Student: A lone tryptophan, the only one in the whole chain, stands out on the face of this target, a DUF4406 domain-containing protein. The binder is an antibody Fv with a heavy and a light chain, and I want to learn what improves it. Here are the sequences, each chain numbered straight through from its first residue.
Target: MRIYISGKMTGLDKKEYVGKFNAAEKRLRGEGYEVINPVTVDAYGLDYEKSMAIDLILLESCDGIYMLDNWKESKGARIERNHAMSMGIIILYENQPVFQKFTDSIRSVTEKITEVAGI
Starting binder: VH: QVQLVESGPEMRKPGESLKISCKTSGYTTTFSSSAWVRQLPGKGLQWMGIISFRTGVARYHPSVQGHVTMSTDSSLTTAYLQWSSLKASDTGIYYCARLELILSETRFRESWGQGTLVTVSS VL: DIQLTQSPDSLAVSLGERATINCKSSQSLADPYYDFNYLAWYQHKSGQPPKLLFFWGSIRDSGVSDRFSGSGSGTDFTLTIDNLQAEDVALYYCQHTWGVRKNFGQGTKLEIK

Here is the predicted structure of the unmutated complex.
Amino acid sequence: MRIYISGKMTGLDKKEYVGKFNAAEKRLRGEGYEVINPVTVDAYGLDYEKSMAIDLILLESCDGIYMLDNWKESKGARIERNHAMSMGIIILYENQPVFQKFTDSIRSVTEKITEVAGI
Amino acid sequence: QVQLVESGPEMRKPGESLKISCKTSGYTTTFSSSAWVRQLPGKGLQWMGIISFRTGVARYHPSVQGHVTMSTDSSLTTAYLQWSSLKASDTGIYYCARLELILSETRFRESWGQGTLVTVSS
Amino acid sequence: DIQLTQSPDSLAVSLGERATINCKSSQSLADPYYDFNYLAWYQHKSGQPPKLLFFWGSIRDSGVSDRFSGSGSGTDFTLTIDNLQAEDVALYYCQHTWGVRKNFGQGTKLEIK
């Protein structure tokens, strides 16, 4: 089960958004998920279009997307959420009690992906 | 504007294989995906699944998982829907849709093919 | 699994009048914090592919006439067609857009009276 973290980077201090993304990663790994944290892509200092291209490819490898509270303030995060919705990737939100509500859907998708891939 | 052209009508017997296609003409982006929707006789629309052109990642509705396979060509212009063993209950009209992610507008554009009639009977 | 039930199954409405189609979901489609719903509306005319009318509950797709409106939230949604035209004769479907089980409702047939 792999989850992509999505949220605001542009307009925030680097220490702030790195802290928020890394805290979310720690929480999700503590719940037993594999995590794609785009902070590592951001560290290469690529322009917006190149970063979005890489991030969308990484997102497509995931079963879920985890939206940080500030996602509405980020054009990149809104794009990622819309793409996840169209691809059938489960949308999760930070600090939502409904995270448990969607857990069964994430497990079901992961079981089917594992079966197709022959793992 | 993007145009989607699906392959022509098909007639098959139960147990036969079939691969139908949906070809995109016109300009497309690299962040597009293709969805398949069918209409079975006497029934409404049924969403079957979606495939990413960029990665080839496919996600299926459970009702068709393991029965159909989605794929794309190497030029990323054609999506395919394939059966290794057709059933009579597969008779219907199969529509493809292409969803294009529009980065400047934070939304997608949806285009549809004309439909492929698949008839499976003895 | 989320089930969608449309009502009525069919209706006939006079030209220039208002048609109303309802969709009920077995589970809430509302986002708990943000103002959108995991619901779309489609029009399907005989001999044509499906056409997207609304996504995220009530957001009109490009090129859809302002005679159409989508409303509702949570479990109850409504498609309204004002000033009905002959070209509006079609099947209408709601669809949930959450996850891979993007089920359609059973459809509603709209005819001119």
């Amino acid at each position: 089960m792999r989850i992509y973290i999505s949220g605001k980077m542009t307009g925030l201090d680097k220490k702030e958004y790195v802290g928020k993304f890394n805290a979310a990663e720690k929480r999700l790994r503590g719940e037993g998920y594999e995590v794609i944290n785009p902070v590592t892509v951001d560290a290469y200092g690529l322009d917006y279009e190149k970063s979005m291209a890489i991030d969308l490819i990484l997102l497509e490898s995931c079963d879920g997307i985890y939206m940080l509270d500030n996602w509405k303030e980020s054009k990149g995060a809104r794009i990622e959420r819309n793409h996840a919705m169209s691809m059938g990737i489960i949308i999760l939100y930070e600090n939502q009690p409904v995270f448990q509500k969607f857990t069964d859907s994430i497990r079901s998708v992961t079981e089917k992906i594992t079966e197709v891939a022959g793992i | 504007q993007v145009q989607l052209v699906e392959s022509g009508p098909e007639m098959r017997k139960p147990g036969e294989s079939l691969k139908i296609s949906c070809k995109t003409s016109g300009y497309t982006t690299t962040f597009s995906s293709s969805a398949w929707v069918r209409q079975l006789p006497g029934k409404g629309l049924q969403w079957m699944g979606i495939i990413s052109f960029r990665t080839g990642v496919a996600r299926y509705h459970p009702s068709v998982q393991g029965h159909v396979t989605m794929s794309t060509d190497s030029s990323l212009t054609t999506a395919y829907l394939q059966w290794s063993s057709l059933k009579a209950s597969d008779t219907g009209i199969y529509y493809c849709a292409r969803l294009e992610l529009i980065l400047s507008e934070t939304r997608f554009r949806e285009s549809w093919g004309q439909g492929t009639l698949v008839t499976v009977s003895s | 699994d989320i089930q969608l039930t449309q009502s009525p199954d069919s209706l006939a409405v006079s030209l220039g009048e208002r048609a109303t189609i309802n969709c009920k979901s077995s589970q809430s489609l509302a986002d708990p914090y943000y103002d959108f719903n995991y619901l779309a509306w489609y029009q399907h005319k005989s001999g044509q592919p499906p056409k997207l009318l609304f996504f995220w509950g009530s957001i009109r797709d490009s090129g859809v006439s302002d005679r159409f409106s989508g409303s509702g939230s949570g479990t109850d949604f409504t498609l309204t067609i004002d000033n009905l035209q002959a070209e509006d004769v079609a099947l209408y479907y709601c669809q949930h857009t959450w996850g891979v089980r993007k089920n359609f409702g059973q459809g509603t047939k709209l005819e001119i009276k």

Tutor: The tryptophan is W71. In the starting model, light Y34 covers it, while light W98 lies over I90 and F102. The heavy chain covers the oily ridge of A53, L56 and I57, with E60 and M87 close by. Everything here, poses and binding outcomes alike, is a model's reasonable guess from predicted structure, not a measurement.

Student: Trial 1 combines heavy S104N in CDR-H3, light S28Y in CDR-L1 and light K102E in CDR-L3. How does it fare?

Tutor: It is predicted to bind far worse than the parent sequence, which stays. The model finds no dependable pose, so new contacts can't be read. Before, K102 hydrogen-bonds to the backbone of M85, while S104 and S28 only brush K75 and K101. Reversing the charge at 102 may disturb that bond, but three mutations share the blame.

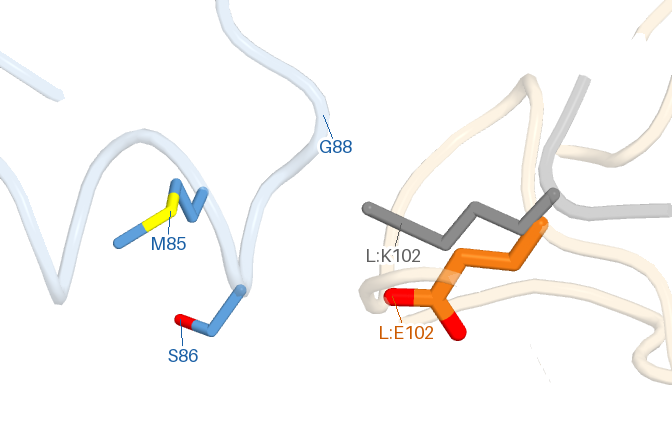
Close-up of light K102E near target M85, S86 and G88, with the old side chain gray, the new one orange and the target's residues blue. These views use one predicted model apiece and draw its polar contacts as dashes; the text goes by what most predictions agree on, which may be fewer bonds.

Student: Trial 2 is a single mutation, heavy I50H in CDR-H2. Does it help?

Tutor: No, it is inferior by the score, by a large margin, and the parent sequence is kept. I50 rests against M87 on the target; with H50 the predicted complex loses its definition. Since nothing else changes, the loss belongs to this swap. Presumably a polar ring is a poor partner for the oily M87.

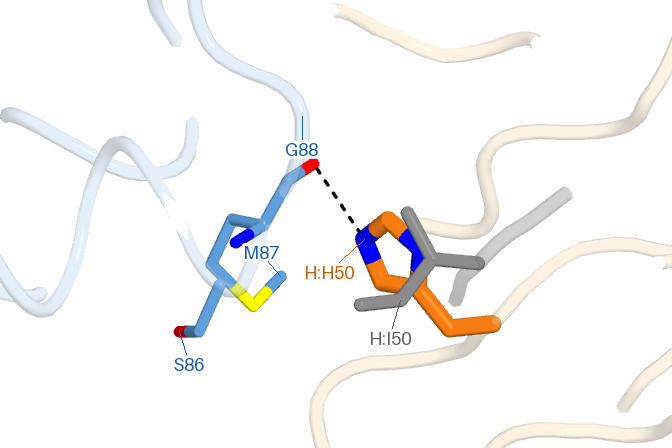
Close-up of heavy I50H with target S86, M87 and G88.

Student: Trial 3 takes heavy S52L and R59W, both in CDR-H2, with heavy L103S in CDR-H3. What happens?

Tutor: Binding is predicted to be far worse, so the parent sequence stands, and again no pose is trustworthy. S52 had hydrogen-bonded to E60 and touched M87, R59 had bonded to the backbone of C62, and L103 had leaned on I79. One likely factor is that L52 can't hydrogen-bond to E60, though the trial can't separate the three.

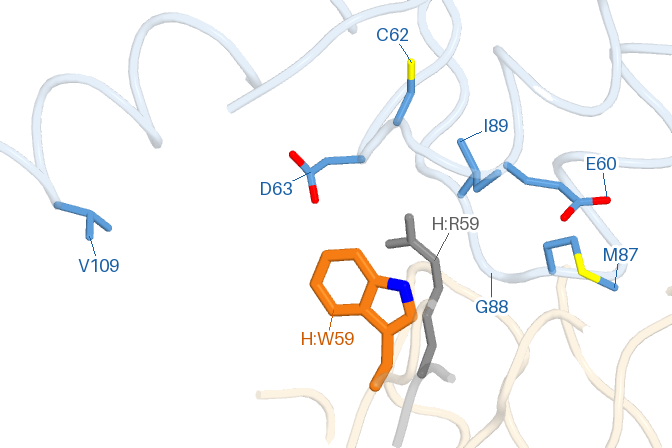
Close-up of heavy R59W near target E60, C62, M87 and I89.

Student: And trial 4, heavy F31W in CDR-H1 with heavy L101Y in CDR-H3?

Tutor: The score barely moves, so the parent sequence is retained. W31 keeps F31's contacts with A53 and L56 and adds I57. Y101 holds on to I79 but trades L56 and H83 for N82. The gains and losses may simply cancel.

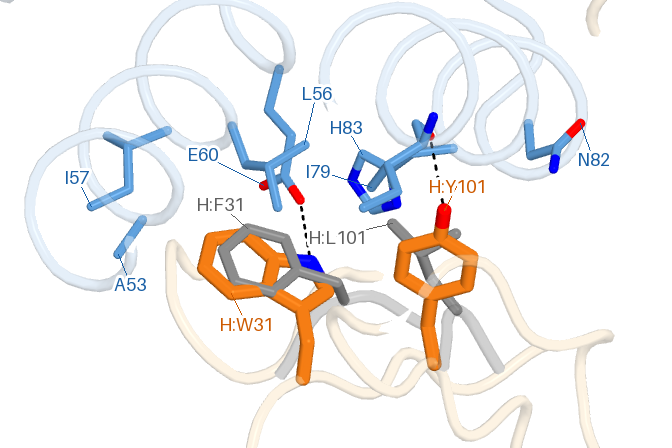
Close-up of heavy F31W and L101Y around target A53, L56, I57, I79 and N82.

Student: Trial 5 pairs heavy R59T with heavy L101G. Better or worse?

Tutor: Far worse by prediction, and the parent sequence remains in place. R59 had reached the backbone of C62, and L101 had filled the space between L56, I79 and H83. The model can't place the variant reliably. Glycine has no side chain to cover those residues, which probably hurts, but R59T could be equally responsible.

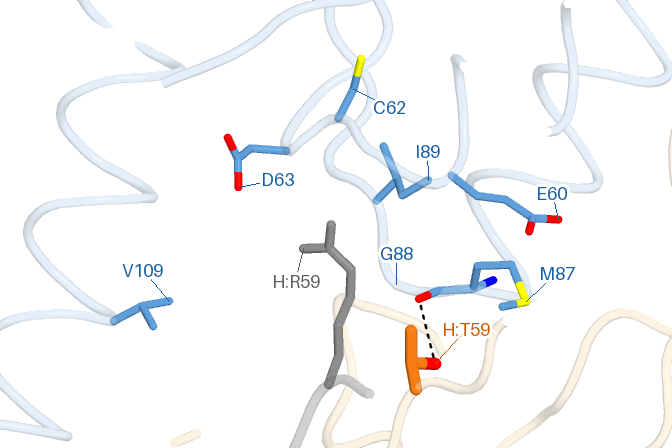
Close-up of heavy R59T near target E60, C62, M87 and I89.

Student: Trial 6 joins heavy S52R to light Y33F in CDR-L1. What does the model say?

Tutor: This pair is far inferior by the score, and the parent sequence holds. S52 sits between E60 and M87; Y33 hydrogen-bonds to the backbone of N95 and touches Q96. No reliable pose survives. Arginine's positive charge might have suited E60, so its bulk is a likelier problem, though Y33F also gives up a hydroxyl.

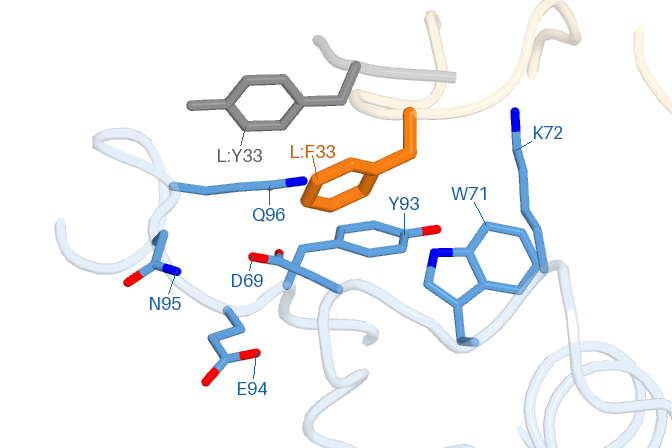
Close-up of light Y33F, laid onto the earlier design's pose, near target W71, K72, N95 and Q96.

Student: In trial 7, heavy S104D comes with light W98Y in CDR-L3. Where does that land?

Tutor: It is predicted to bind better, and both mutations enter the parent sequence. D104 now hydrogen-bonds to K75 through its own backbone, where S104 had only grazed it. Y98 keeps I90 and F102, drops S105 and gains a hydrogen bond to the backbone of I91. Tyrosine probably suits this spot by being both aromatic and polar, but the credit is shared.

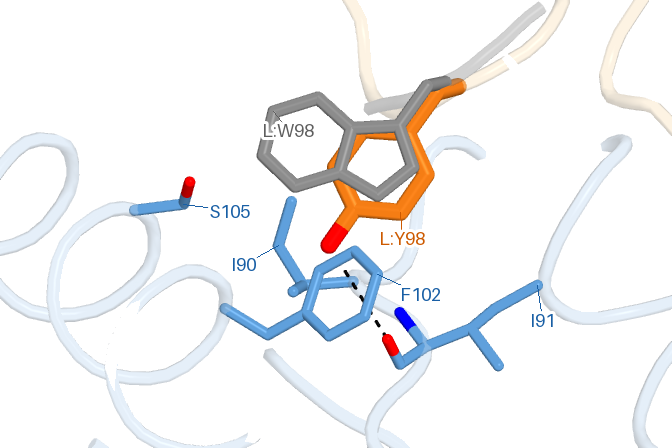
Close-up of light W98Y with target I90, I91, F102 and S105.

Student: Trial 8 tests heavy T55K in CDR-H2 and light Y34S in CDR-L1. Any gain?

Tutor: No, it is predicted to bind worse, so the trial 7 design stays as the parent sequence. T55 had touched I57 and hydrogen-bonded to E60; K55 merely hovers near them. Y34 had lain against Y93, and S34 makes only loose contact with K72 and R81. Losing that aromatic surface is a plausible cost. New contacts elsewhere, including a salt bridge from heavy D104 to K75, don't make up for it.

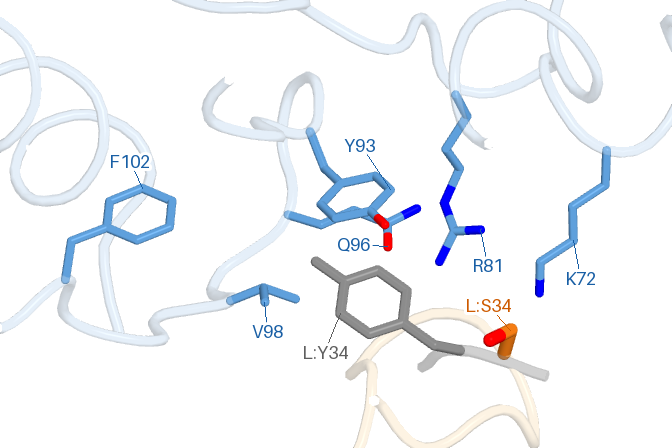
Close-up of light Y34S near target K72, R81, Y93 and Q96.

Student: Trial 9 has heavy F31L, plus heavy D104S, which restores the starting residue. What's the result?

Tutor: A far worse prediction; the parent sequence is unchanged. F31 had covered A53 and L56, and D104 had held K75, but the variant has no settled pose. S104 was tolerated in the starting design, so suspicion leans towards F31L, perhaps because leucine lacks the flat aromatic ring. That remains unproven.

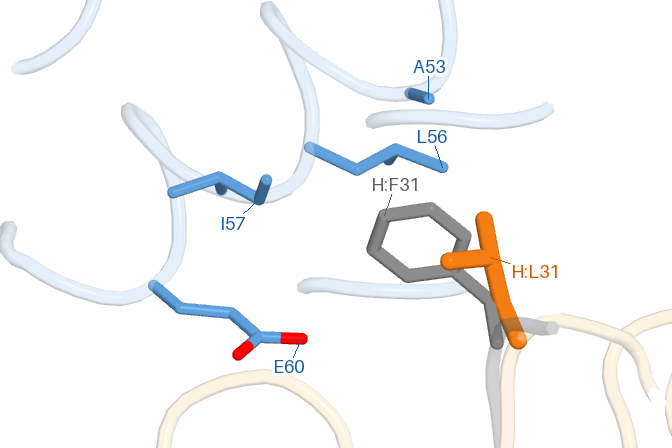
Close-up of heavy F31L over target A53, L56, I57 and E60.

Student: Trial 10 stays in CDR-H2 with heavy S52N and R54A. Is that an improvement?

Tutor: It isn't: the pair is inferior by the score, and the parent sequence carries on. N52 still hydrogen-bonds to E60 but leaves M87, while A54 still touches I57. The whole pose shifts, costing T55 its contacts with E60 and R59 its bond to the backbone of C62. Alanine may simply be too small to cover I57 well.

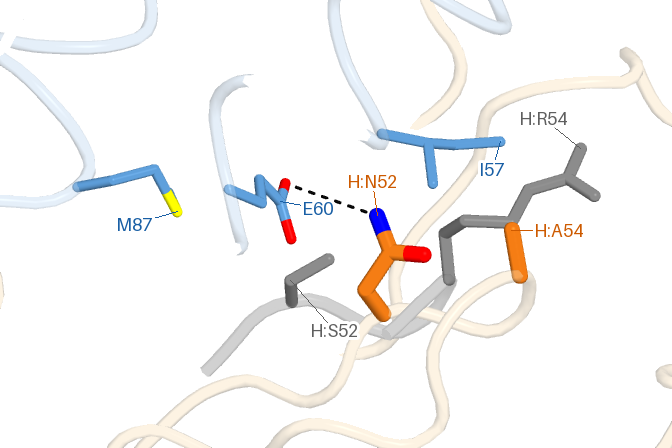
Close-up of heavy S52N and R54A with target I57, E60 and M87.

Student: Trial 11 brings heavy S52D, light Y33F and light K102R together. How does the score respond?

Tutor: It drops sharply, so the parent sequence survives. S52 had bonded to E60, Y33 had touched Q96 and P97, and K102 had bonded to the backbone of M85; none of this can be traced in the ill-defined new complex. D52 would put a negative charge beside the negative E60, a likely source of repulsion. K102R keeps its charge, yet its own effect is hidden.

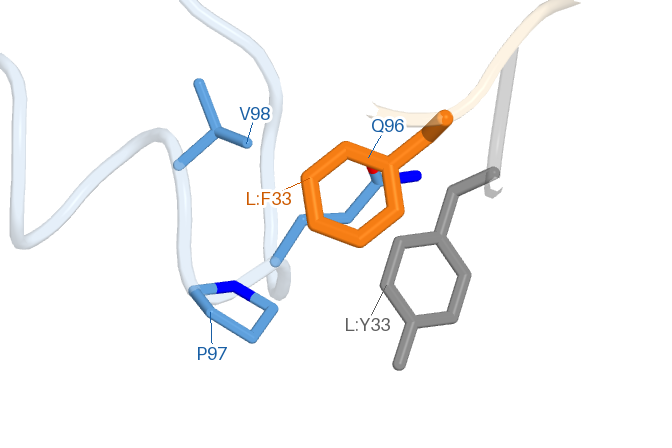
Close-up of light Y33F near target Q96, P97 and V98.

Student: Trial 12 enlarges two CDR-H2 side chains, heavy I50F and T55Y. Does size pay?

Tutor: Not here: it is predicted to bind far worse, and the parent sequence is kept. I50 had met M87, and T55 had met I57 and E60, but the model no longer offers a convincing pose. Both new side chains are much bulkier, so crowding is a fair guess, with no way to say which matters more.

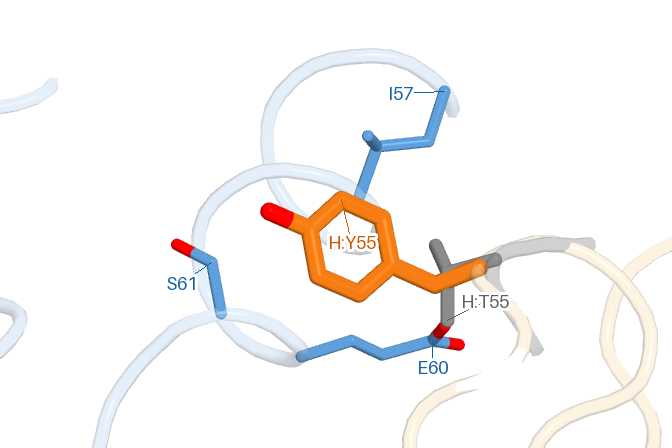
Close-up of heavy T55Y near target I57, E60 and S61.

Student: Trial 13 moves to the light chain, with F36W in CDR-L1 and Y98L in CDR-L3. What follows?

Tutor: Binding is again predicted to be far worse, and the parent sequence stays. W36 loses W71 and only skims R81. L98 finds no lasting partner, giving up I90, F102 and the bond to the backbone of I91. Leucine has neither ring nor hydroxyl, which may explain its loss of grip. Light D31 gains a salt bridge with R81, but heavy D104 lets go of K75.

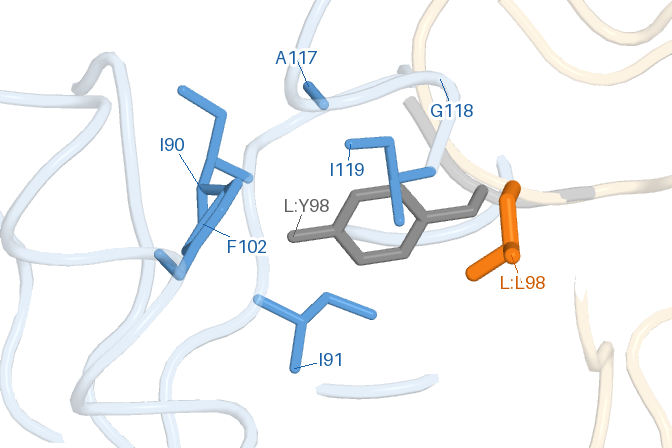
Close-up of light Y98L near target I90, I91 and F102.

Student: Trial 14 mixes heavy F108W in CDR-H3 with light P32S in CDR-L1. Which way does it go?

Tutor: Upward: it is superior by the score, and both mutations join the parent sequence. W108 keeps N82 and S86 but releases H83. S32 hydrogen-bonds to Q96, where P32 had no stable contact. A polar side chain probably suits polar Q96. Heavy D104 also forms a salt bridge with K75, so the gain has several possible sources.

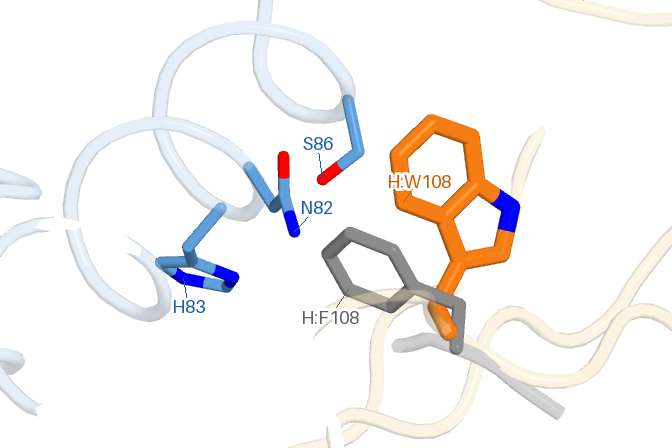
Close-up of heavy F108W with target N82, H83 and S86.

Student: Trial 15 returns to two familiar positions with heavy L101M and light Y98W. What now?

Tutor: The pair is predicted to bind worse, leaving the parent sequence as it was. M101 keeps I79 and H83 but swaps L56 for N82. W98 touches I90 but loses the hydrogen bond to the backbone of I91, which may be the main cost. The two changes aren't separated.

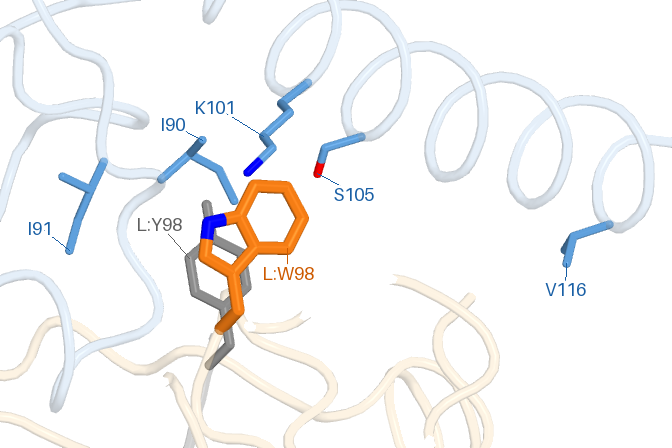
Close-up of light Y98W near target I90, I91, K101 and S105.

Student: Trial 16 is light Y33N alone. How does it do?

Tutor: It is predicted to bind better, and N33 is carried forward. Oddly, Y33 had touched P97, whereas N33 only comes near K72 and Q96. Light T97 gains contact with M85 on the target. The contacts don't really explain the gain; perhaps a smaller, polar side chain is easier to accommodate here.

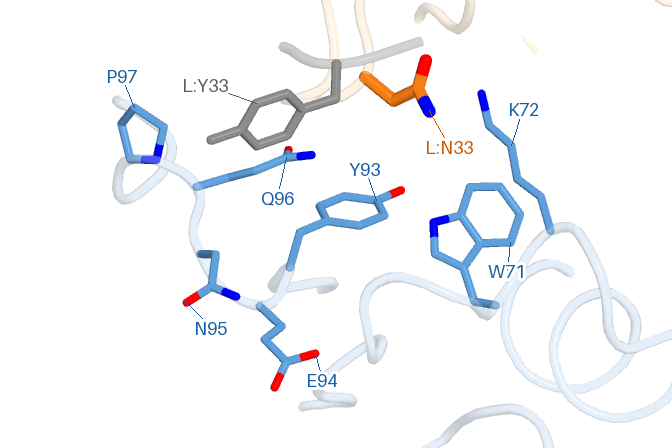
Close-up of light Y33N near target W71, K72, Q96 and P97.

Student: Trial 17 changes three heavy residues, R54M in CDR-H2 and L99I and L101I in CDR-H3. What is the verdict?

Tutor: Superior by the score, so all three are adopted. M54 covers L56 as well as I57, where R54 had only I57. I101 keeps L56 and H83, and I99 still just grazes S86. An oily side chain at 54 plausibly suits those oily neighbours. Heavy L103 also gains E49, and light Y98 regains F102, so no single mutation earns the credit.

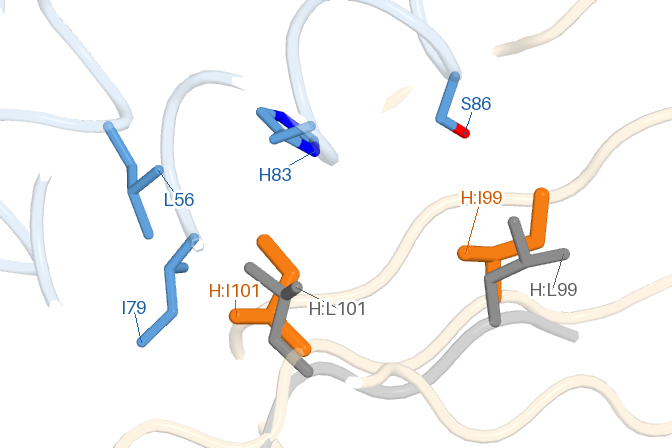
Close-up of heavy L99I and L101I with target L56, I79, H83 and S86.

Student: So which design finishes best?

Tutor: The one from trial 17, which is predicted to bind far better than the start.
Final binder: VH: QVQLVESGPEMRKPGESLKISCKTSGYTTTFSSSAWVRQLPGKGLQWMGIISFMTGVARYHPSVQGHVTMSTDSSLTTAYLQWSSLKASDTGIYYCARIEIILDETRWRESWGQGTLVTVSS VL: DIQLTQSPDSLAVSLGERATINCKSSQSLADSNYDFNYLAWYQHKSGQPPKLLFFWGSIRDSGVSDRFSGSGSGTDFTLTIDNLQAEDVALYYCQHTYGVRKNFGQGTKLEIK

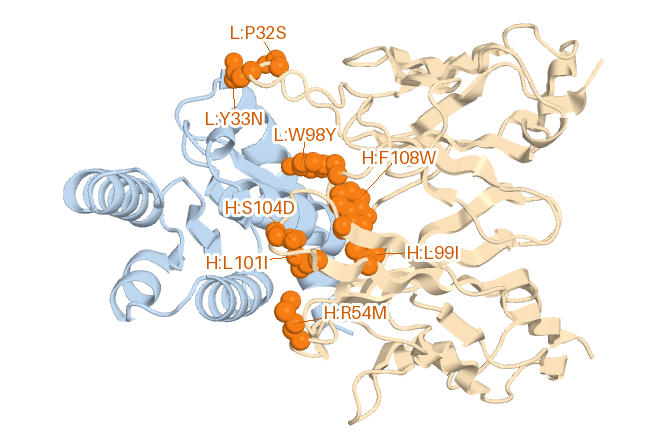
The whole final complex, with the target pale blue, the binder pale orange and the side chains that differ from the start shown as orange spheres.

Student: What does this target want from a binder?

Tutor: On the heavy chain, the predictions favor a compact oily residue at 50 against M87; I50H is the clearest single failure. They favor small, uncharged S52 and T55 beside E60, since every replacement tried there scores worse, always in company. An aromatic at 31 and an oily side chain at 101 suit the ridge around A53 and L56. M54 fits L56 and I57, R59 is best left reaching the backbone of C62, and D104 complements K75.

On the light chain, Y98 looks best for I90, F102 and the backbone of I91, as tryptophan and leucine both appear in weaker designs. Keep F36 near W71 and R81, and K102 on the backbone of M85. N33 is the one gain isolated to a single mutation, though its reason is unclear.

Avoid bulk or negative charge at heavy 52, and bulk at heavy 55. Apart from I50H and Y33N, these lessons come from combined mutations, so hold them loosely.